# Editing an antibody Fv against a C40 family peptidase

The starting design is an antibody Fv that sits across a helix and neighbouring strands of a C40 family peptidase from Eubacteriales. No binder here has been made or tested; structures and binding effects are all predictions.

Target: MPYQWGASGPDKFDCSGFTQYVFKHSVGVSIPRVSREQANFGSAISMGNYAPGDLVYFDTDGDGTTNHVGIYVGNSKFIHCSGTQTNPNKVKVDNLTSSYWSKVLLGARRFV

Starting design: VH: EVQLQQSGTVLARPGASVKMSCEASGYTFTLDGFHWVKQRPGQGLEWIGAIFLLLGRTSYIQKFKGKAKLTAVTSTTSVYMELSSLTNEDSAVYYCTLVYLASLDEYWGQGTLVTVSA VL: EIVLTQSPVTLSVTPGDSVSLSCRASRDVENELHWFQQTSHESPRLLIKYASTRLSGIPSRFSGSGSGTDFTLSINSVETEDFGMYFCQQGYKGLVTFGGGTKLEIK

Modelled complex:
Amino acid sequence: MPYQWGASGPDKFDCSGFTQYVFKHSVGVSIPRVSREQANFGSAISMGNYAPGDLVYFDTDGDGTTNHVGIYVGNSKFIHCSGTQTNPNKVKVDNLTSSYWSKVLLGARRFV
Amino acid sequence: EVQLQQSGTVLARPGASVKMSCEASGYTFTLDGFHWVKQRPGQGLEWIGAIFLLLGRTSYIQKFKGKAKLTAVTSTTSVYMELSSLTNEDSAVYYCTLVYLASLDEYWGQGTLVTVSA
Amino acid sequence: EIVLTQSPVTLSVTPGDSVSLSCRASRDVENELHWFQQTSHESPRLLIKYASTRLSGIPSRFSGSGSGTDFTLSINSVETEDFGMYFCQQGYKGLVTFGGGTKLEIK
């Protein structure tokens, strides 16, 4: 069953706000606010060598730059906030090996 | 609904160690942490530390570094706290809690009473 | 480590009175200050999160205010089930501390 944020949580996350919140409140690590800067923070991880807690980053707009991030949780899955203007605060678990996500995946970073 | 079941009352002697458990049911495992809190009779709450299973990380407040050790078994969603070198000051109720990071919705176990006496 | 100082230590009131409980943080914690109630030998329960957000099922007579270092829990028209202990808690940057508590007791 997909993980769902409670109705009483912080009212709005974008993708990089979600990752920033998780790292701040879980392990006390401050990471950059902007997804593109998160994608250059910490240690680079080679493709396929992910561990739980790694940041994964994507180009979902096709412009060659990072515009989406999430957190790897094992078994080729990642957790992220993928809400829209009309449907914000959607925390989801998706698969890195799916046809869509595998096409847009750029890499991963390790902060801990 | 999430429920946290803690292990039973412990009677221990000074200098011994005790290991207590906290088992979560109804919980879908994520990045959330399991926290431990101490409360001596008639006194306030002291945070001991937390364990974040997916991140493989533990944190402790300074007072409890070297005193408490948090471990976990992810396959059963069970967390453990070991207290070492027990003294009378360690006699307390110890709570485990599960706190959802985004919502701060939280679940508390029923507590484990530890009594240290000669 | 962030220290939370609660005052008063004890507050003796008659049912129907309105009261304010104070929590002062040693450093700026933004709005990451939460209030707990413990009215029996049971585990504490969360009343207010993020300084002012009341949890579902908590009576409207409970409210929270403040930011930064100074925070207040208000109880409008205390009822008999409200007597007990109140703790503030902060979780700023992943290290958690509690205040020493305020005992709300019947006069």

Numbering is sequential along each chain. Heavy-chain L31, F52, R57 and L101 cover the target's helix around Y21–V27, while heavy-chain L31, L54 and L55 reach its strands. Light-chain E32 forms a salt bridge with target K24, and light-chain Y50 hydrogen-bonds to target Y21.

## 1. Heavy-chain D105→H / light-chain Y92→E

D105 has no steady target contact; Y92 rests against target K24. This variant is predicted to keep the starting affinity, so the start stays. H105 makes no lasting contact either, and E92 only grazes K24, forming no salt bridge despite its complementary charge.

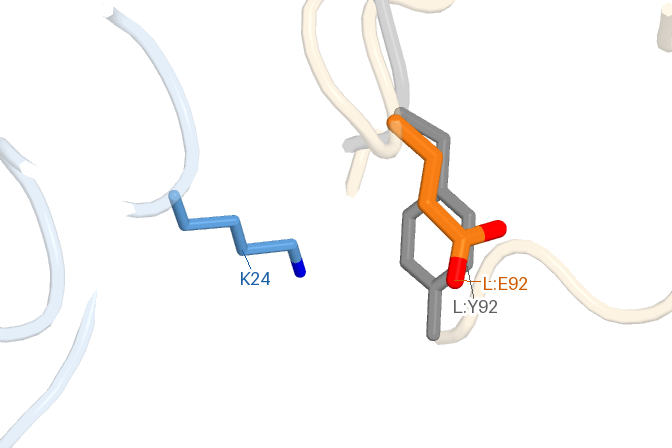
Light-chain Y92→E beside target K24, with the old side chain gray, the new one orange and target residues blue. Each close-up shows one of several predicted models, with close polar atoms joined by dashes; the text goes by what most predictions agree on, which may be fewer bonds.

## 2. Heavy-chain L55→F / L101→F

L55 touches target G53; L101 lies on Y21 and V22, with a backbone hydrogen bond to Y21. The prediction is probably tighter binding, and both edits carry forward. The pose shifts: F55 adds target F23, S26 and V27, while F101 loses the hydrogen bond but adds H25 and S26. Heavy-chain L54 also reaches target P52. The larger rings likely cover the helix better, though their contributions can't be separated.

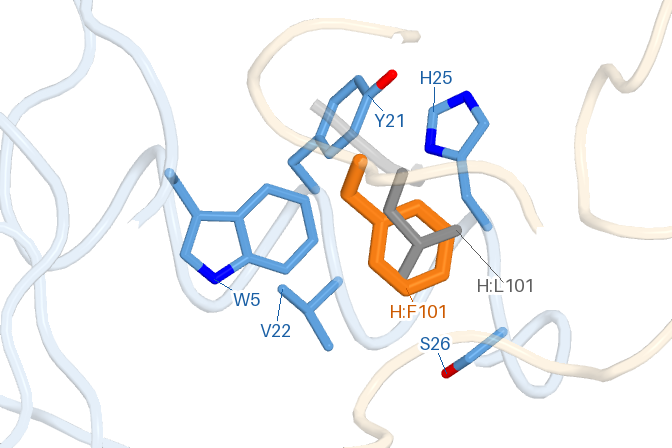
Heavy-chain L101→F with target Y21, V22, H25 and S26.

## 3. Heavy-chain R57→H / light-chain G94→L

R57 now only brushes target V27 and V112, as G94 does K24 and H25. With these edits, the binder is expected to bind more tightly, so both stay. In a shifted pose, H57 settles on V27, L94 meets S26 and V27, and light-chain G91 gains a backbone hydrogen bond to H25. Together they plausibly enclose the helix's end.

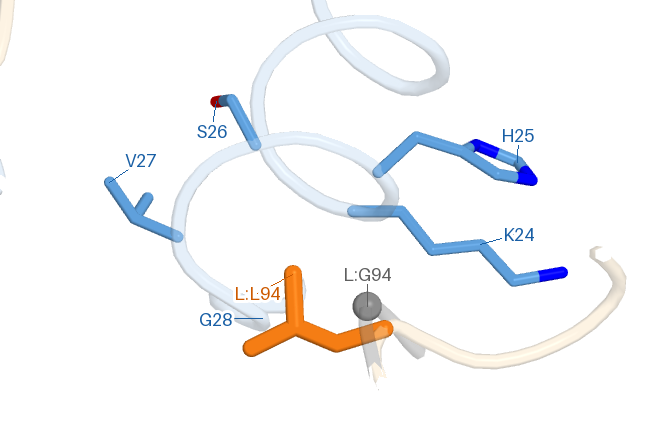
Light-chain G94→L with target K24 through G28.

## 4. Heavy-chain F52→Y

F52 leans on target S26. In the model, this edit yields a binder equivalent to the best design so far, and it is set aside. Tyrosine keeps S26 and hydrogen-bonds to target H25's backbone. That bond may merely repay the cost of taking the hydroxyl out of water.

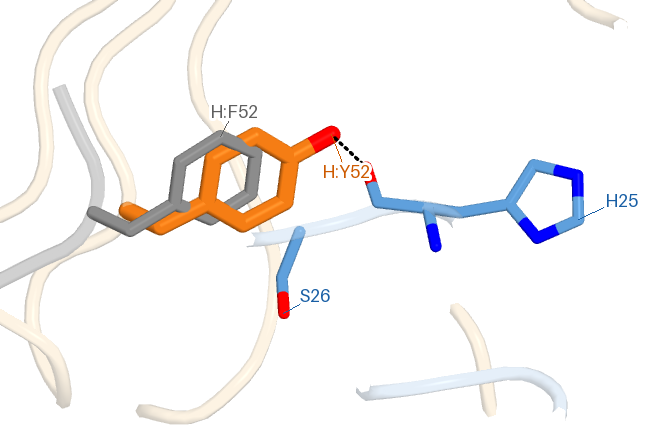
Heavy-chain F52→Y with target H25 and S26.

## 5. Heavy-chain F29→I / F55→Y / light-chain Y92→D

F29 contacts target V93, F55 sits among V22, F23, S26, V27, G53 and V112, and Y92 skims K24 and H25. Adding these edits should make predicted binding much weaker, so they are dropped. No reliable pose emerges. A hydroxyl in F55's largely nonpolar surroundings is one possible cause, but the other edits could contribute.

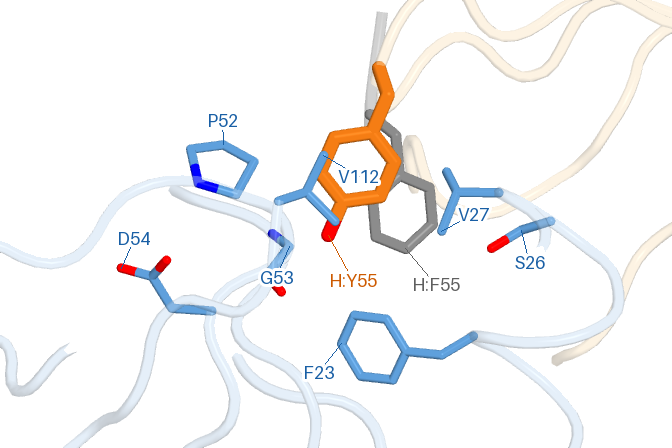
Heavy-chain F55→Y with target F23, S26, V27, G53 and V112.

## 6. Heavy-chain F29→L

F29 rests on target V93. If you make this edit, predicted binding goes up, and L29 is kept. It has no steady contact itself, but the pose shifts and heavy-chain L31 regains target I71. The smaller side chain may let CDR-H1 seat better; its own contacts don't explain the gain.

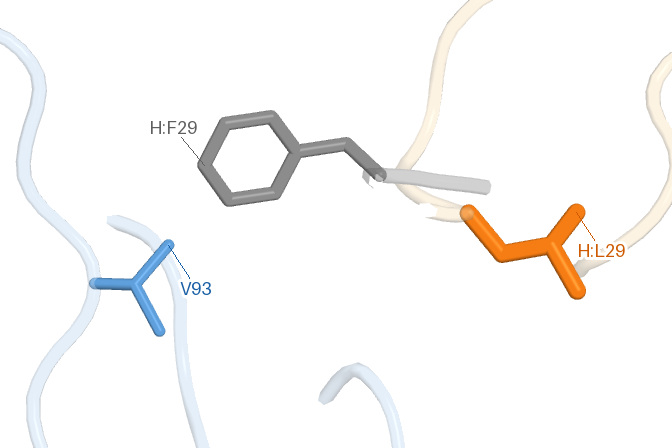
Heavy-chain F29→L near target V93.

## 7. Heavy-chain F52→N / F101→E / light-chain T53→S

F52 contacts target S26, F101 covers Y21, V22, H25 and S26, and T53 just reaches G6 and A7. This variant is predicted to lose much of its affinity and is discarded. It cannot be placed with confidence. Swapping two rings for polar groups, one charged, probably spoils packing along the helix.

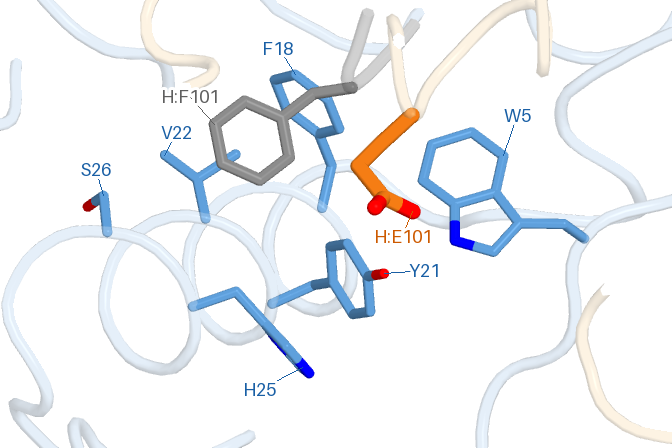
Heavy-chain F101→E, laid onto the earlier design's pose, with target Y21, V22, H25 and S26.

## 8. Heavy-chain F101→G / A102→P

F101 lies along the target helix, and A102 touches strand residue V91. Expect much looser binding than the best design so far; neither edit stays. G101 holds no contact, and P102 only brushes target P10, F13, N89 and V91. Contacts gained elsewhere don't compensate. Losing the ring is a likely cause, though glycine and proline could also reshape CDR-H3.

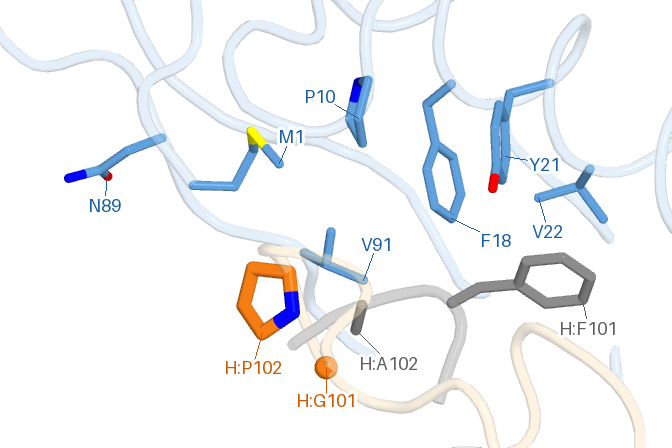
Heavy-chain F101→G / A102→P with target Y21, V22 and V91.

## 9. Heavy-chain F52→L / L104→I / light-chain Y50→L

F52 meets target S26, L104 touches W5, and Y50 hydrogen-bonds to Y21. With these edits, the binder is expected to bind far less tightly, and they are dropped. The model finds no dependable pose. All three replacements are hydrophobic, so lost ring shape or hydrogen bonding may be responsible.

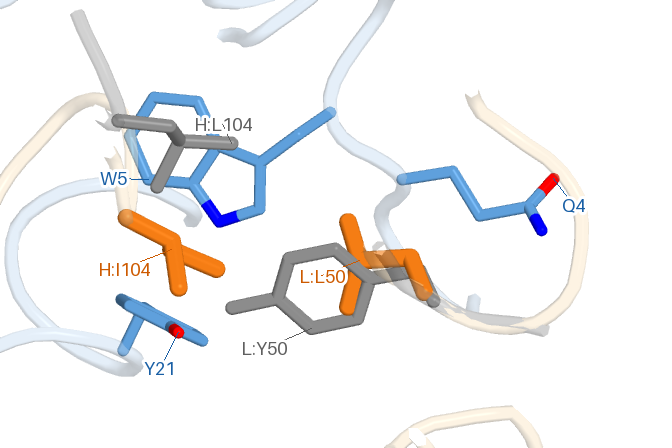
Light-chain Y50→L / heavy-chain L104→I, laid onto the earlier design's pose, with target Q4, W5 and Y21.

## 10. Heavy-chain F52→Y / L53→P

F52 sits on target S26; L53 has no lasting contact. This pair yields a tighter predicted binder and carries forward. Y52 again bonds to target H25's backbone, heavy-chain H57 bonds to S26's backbone, and light-chain L94 gains contact with V27 and G28. P53 stays off the target but may brace CDR-H2. Tyrosine alone was neutral, though that was before F29→L, so proline's role isn't isolated.

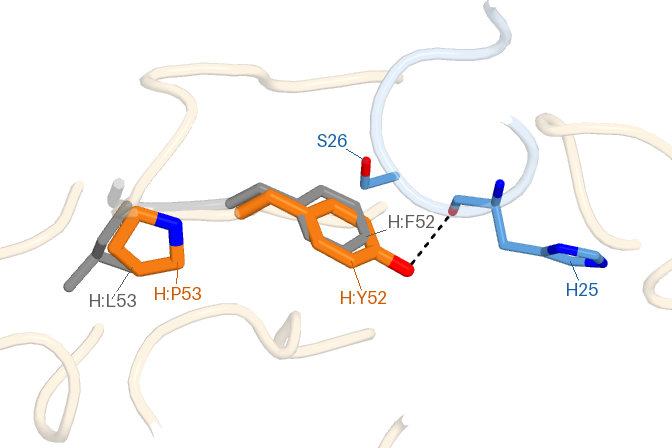
Heavy-chain F52→Y / L53→P with target H25 and S26.

## 11. Heavy-chain L29→I / L31→Q / Y52→L

L29 lacks a steady contact, L31 nestles against target F18, V22 and I79, and Y52 engages H25 and S26. Adding these edits should weaken predicted binding sharply, so none is kept. No trustworthy pose results. Glutamine likely suits that greasy patch poorly, but I29 and L52 also appeared in earlier variants that fared badly.

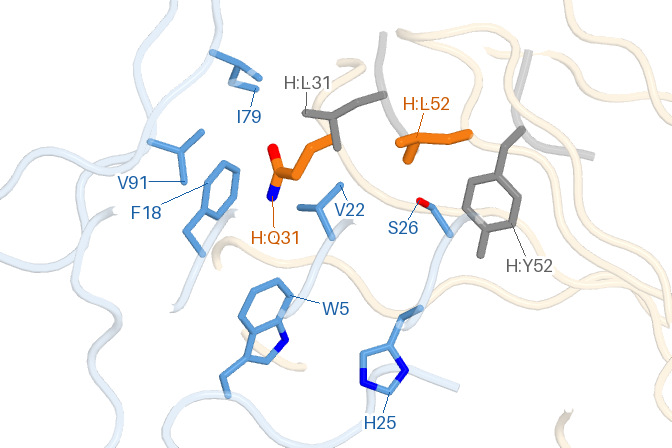
Heavy-chain L31→Q / Y52→L with target F18, V22, H25, S26 and I79.

## 12. Heavy-chain T30→A / L31→V / light-chain K93→T

T30 grazes target V73 and I79, L31 contacts F18, V22 and I79, and K93 has no steady partner. Make these edits and predicted binding goes up; all three stay. A30 meets V73, V31 trades F18 for I71, and T93 remains unengaged. Heavy-chain L29 gains target I79 and V91, and L104 gains F13, although F101 loses S26 and light-chain G91 its hydrogen bond. Smaller side chains may bring CDR-H1 closer to the strands.

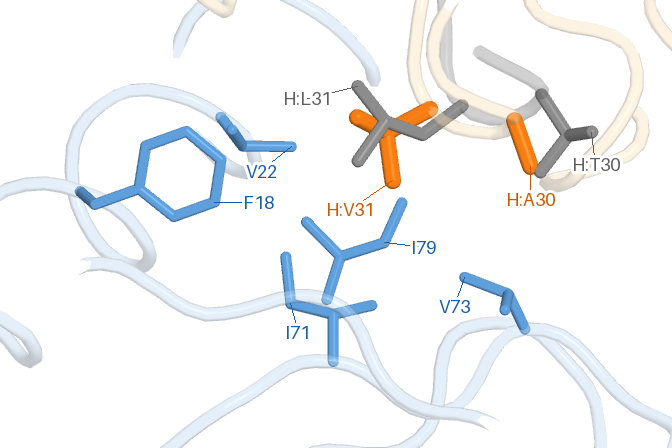
Heavy-chain T30→A / L31→V with target F18, V22, I71, V73 and I79.

## 13. Heavy-chain L104→I

L104 contacts target P10, F13 and Y21. This variant is predicted to keep the affinity of the best design so far, which stands. I104 holds none of those contacts, suggesting they contribute little.

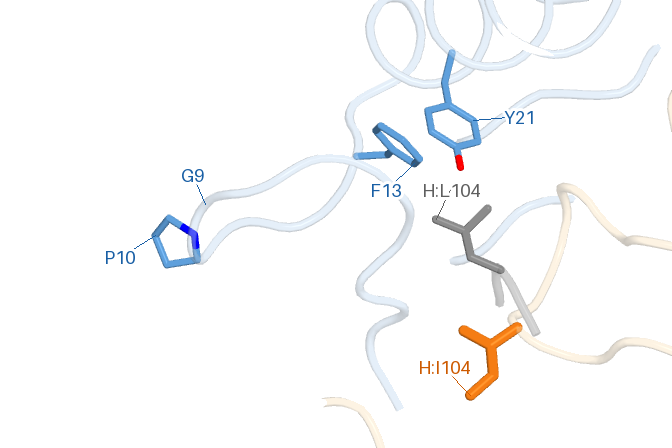
Heavy-chain L104→I with target P10, F13 and Y21.

## 14. Light-chain G91→H / T93→S

G91 skims target H25; T93 makes no stable contact. Predicted binding is probably indistinguishable from the best design so far, so neither is adopted. S93 stays unengaged, and H91 makes a backbone hydrogen bond to H25. Glycine made such a bond earlier, so histidine's ring may add little.

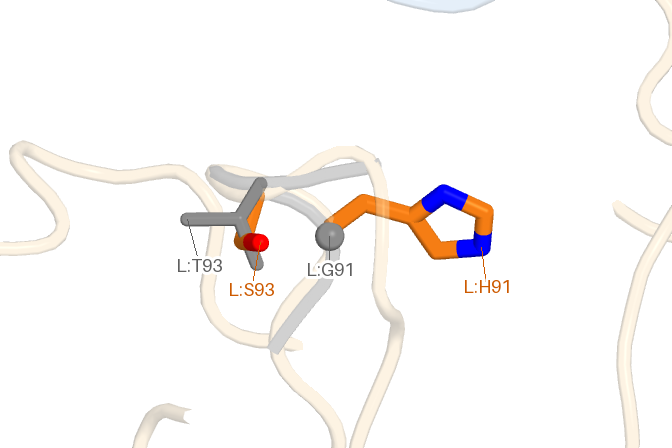
Light-chain G91→H / T93→S, with no target residue close enough to draw.

## 15. Heavy-chain Y52→K / light-chain E32→D

Y52 bonds to target H25's backbone and rests on S26; E32 pairs with K24 and both hydrogen-bonds to and leans on H25. With these edits, the binder is expected to bind less tightly, and they are dropped. K52 keeps S26 and bonds to its backbone instead, while light-chain L94 loses S26. D32 retains only the H25 hydrogen bond, probably being too short for the salt bridge. Either edit could account for the loss.

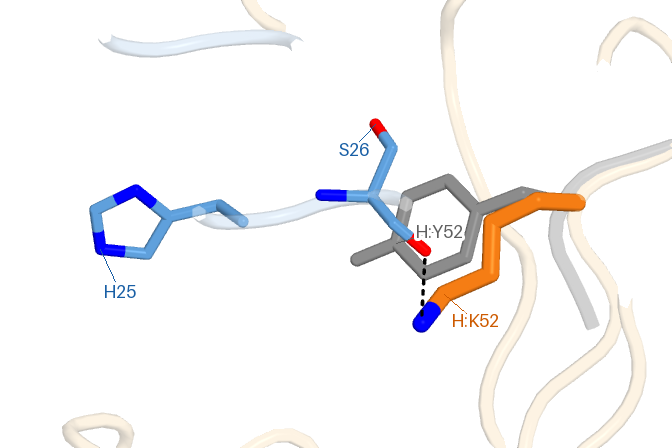
Heavy-chain Y52→K with target H25 and S26.

## 16. Heavy-chain L29→N / light-chain Y50→L

L29 touches target I79 and V91; Y50 contacts P10 and Y21, hydrogen-bonding to the latter. The pair yields a binder predicted to match the best design so far, and is not kept. N29 retains I79, L50 only brushes G9, and heavy-chain L104 loses its contacts, while light-chain G91 regains its H25 bond. The lost contacts seem dispensable. Together with variant 13, this makes F52→L the leading suspect in variant 9, although the backgrounds differ.

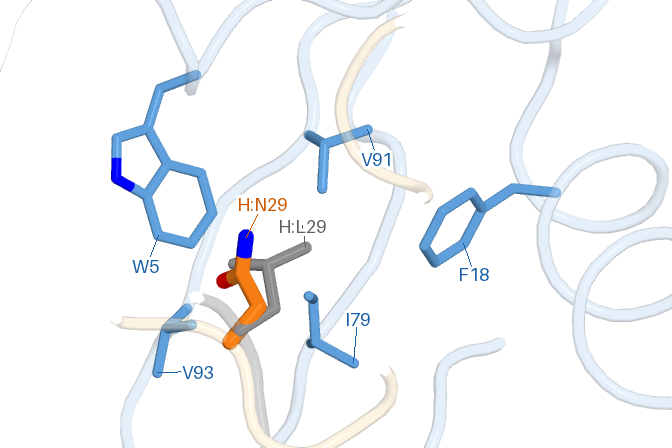
Heavy-chain L29→N with target I79, V91 and V93.

## 17. Heavy-chain Y52→W / light-chain N31→D

Y52 engages target H25 and S26; N31 has no lasting contact. Adding these edits should make predicted binding weaker, so both go. W52 keeps the backbone bond and touches both residues, and D31 stays unengaged. Heavy-chain L104 gains target W5, but L29 and A30 lose the strands. The bulkier ring may lever CDR-H1 away, though the new charge could also matter.

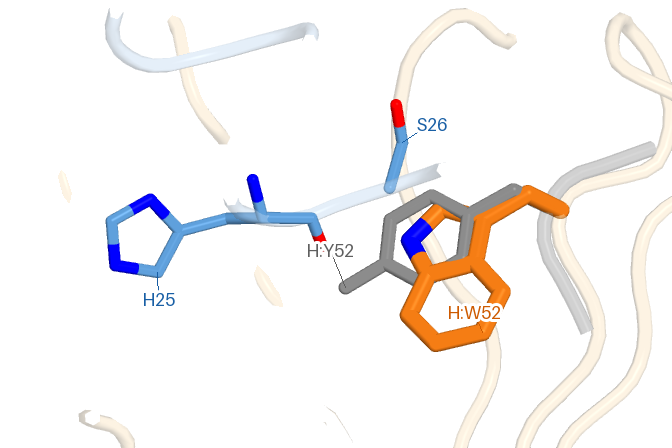
Heavy-chain Y52→W with target H25 and S26.

## 18. Light-chain E32→W

E32 forms the salt bridge with target K24 and hydrogen-bonds to H25. If you make this edit, predicted binding goes down, so glutamate stays. W32 lies against Y21 and H25 but makes neither polar interaction. Ring packing apparently cannot replace them.

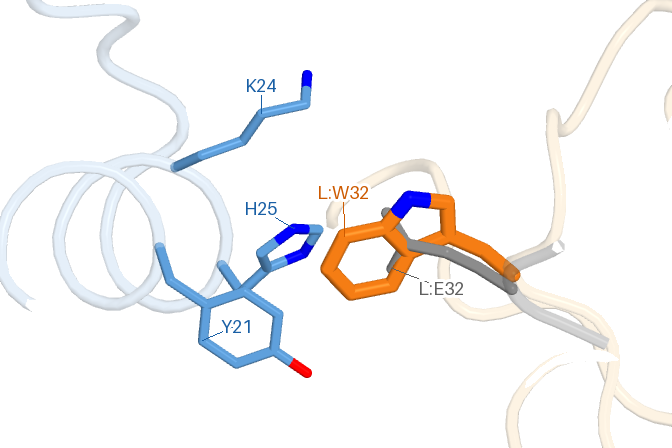
Light-chain E32→W with target Y21, K24 and H25.

## What this target wants

Variant 12 is the best overall, with a confidently modelled interface and far better predicted binding than the start. It carries heavy-chain F29→L / T30→A / L31→V / F52→Y / L53→P / L55→F / R57→H / L101→F and light-chain K93→T / G94→L.

Final design: VH: EVQLQQSGTVLARPGASVKMSCEASGYTLAVDGFHWVKQRPGQGLEWIGAIYPLFGHTSYIQKFKGKAKLTAVTSTTSVYMELSSLTNEDSAVYYCTLVYFASLDEYWGQGTLVTVSA VL: EIVLTQSPVTLSVTPGDSVSLSCRASRDVENELHWFQQTSHESPRLLIKYASTRLSGIPSRFSGSGSGTDFTLSINSVETEDFGMYFCQQGYTLLVTFGGGTKLEIK

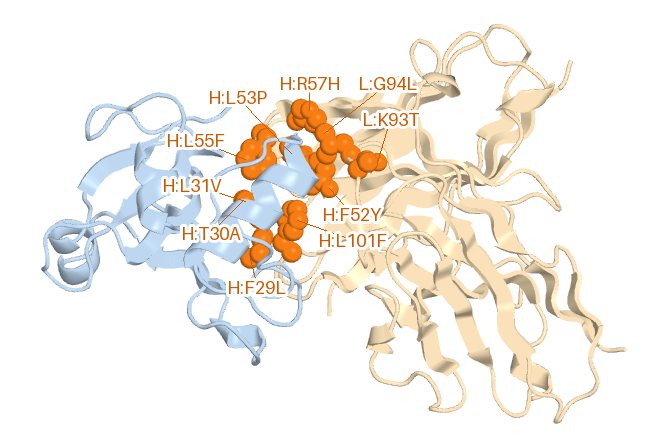
The final complex, target pale blue and binder pale orange, with side chains that differ from the start as orange spheres.

The predictions favor covering the target helix with aromatic rings: phenylalanine at heavy-chain 55 and 101, and tyrosine or phenylalanine at 52. Heavy-chain H57 and light-chain L94 suit the helix's end around S26–G28. Compact nonpolar residues at heavy-chain 30 and 31 fit target V22, I71, V73 and I79. Light-chain 32 favors glutamate, with the charge and reach to engage both K24 and H25. Heavy-chain 104 and light-chain 50 look more forgiving.

They argue against replacing light-chain E32, removing the rings at heavy-chain 52 or 101, enlarging 52 to tryptophan, or adding polar groups at heavy-chain 31 or 55. Apart from E32→W, these warnings come from combined edits, so the cost of each alone remains uncertain.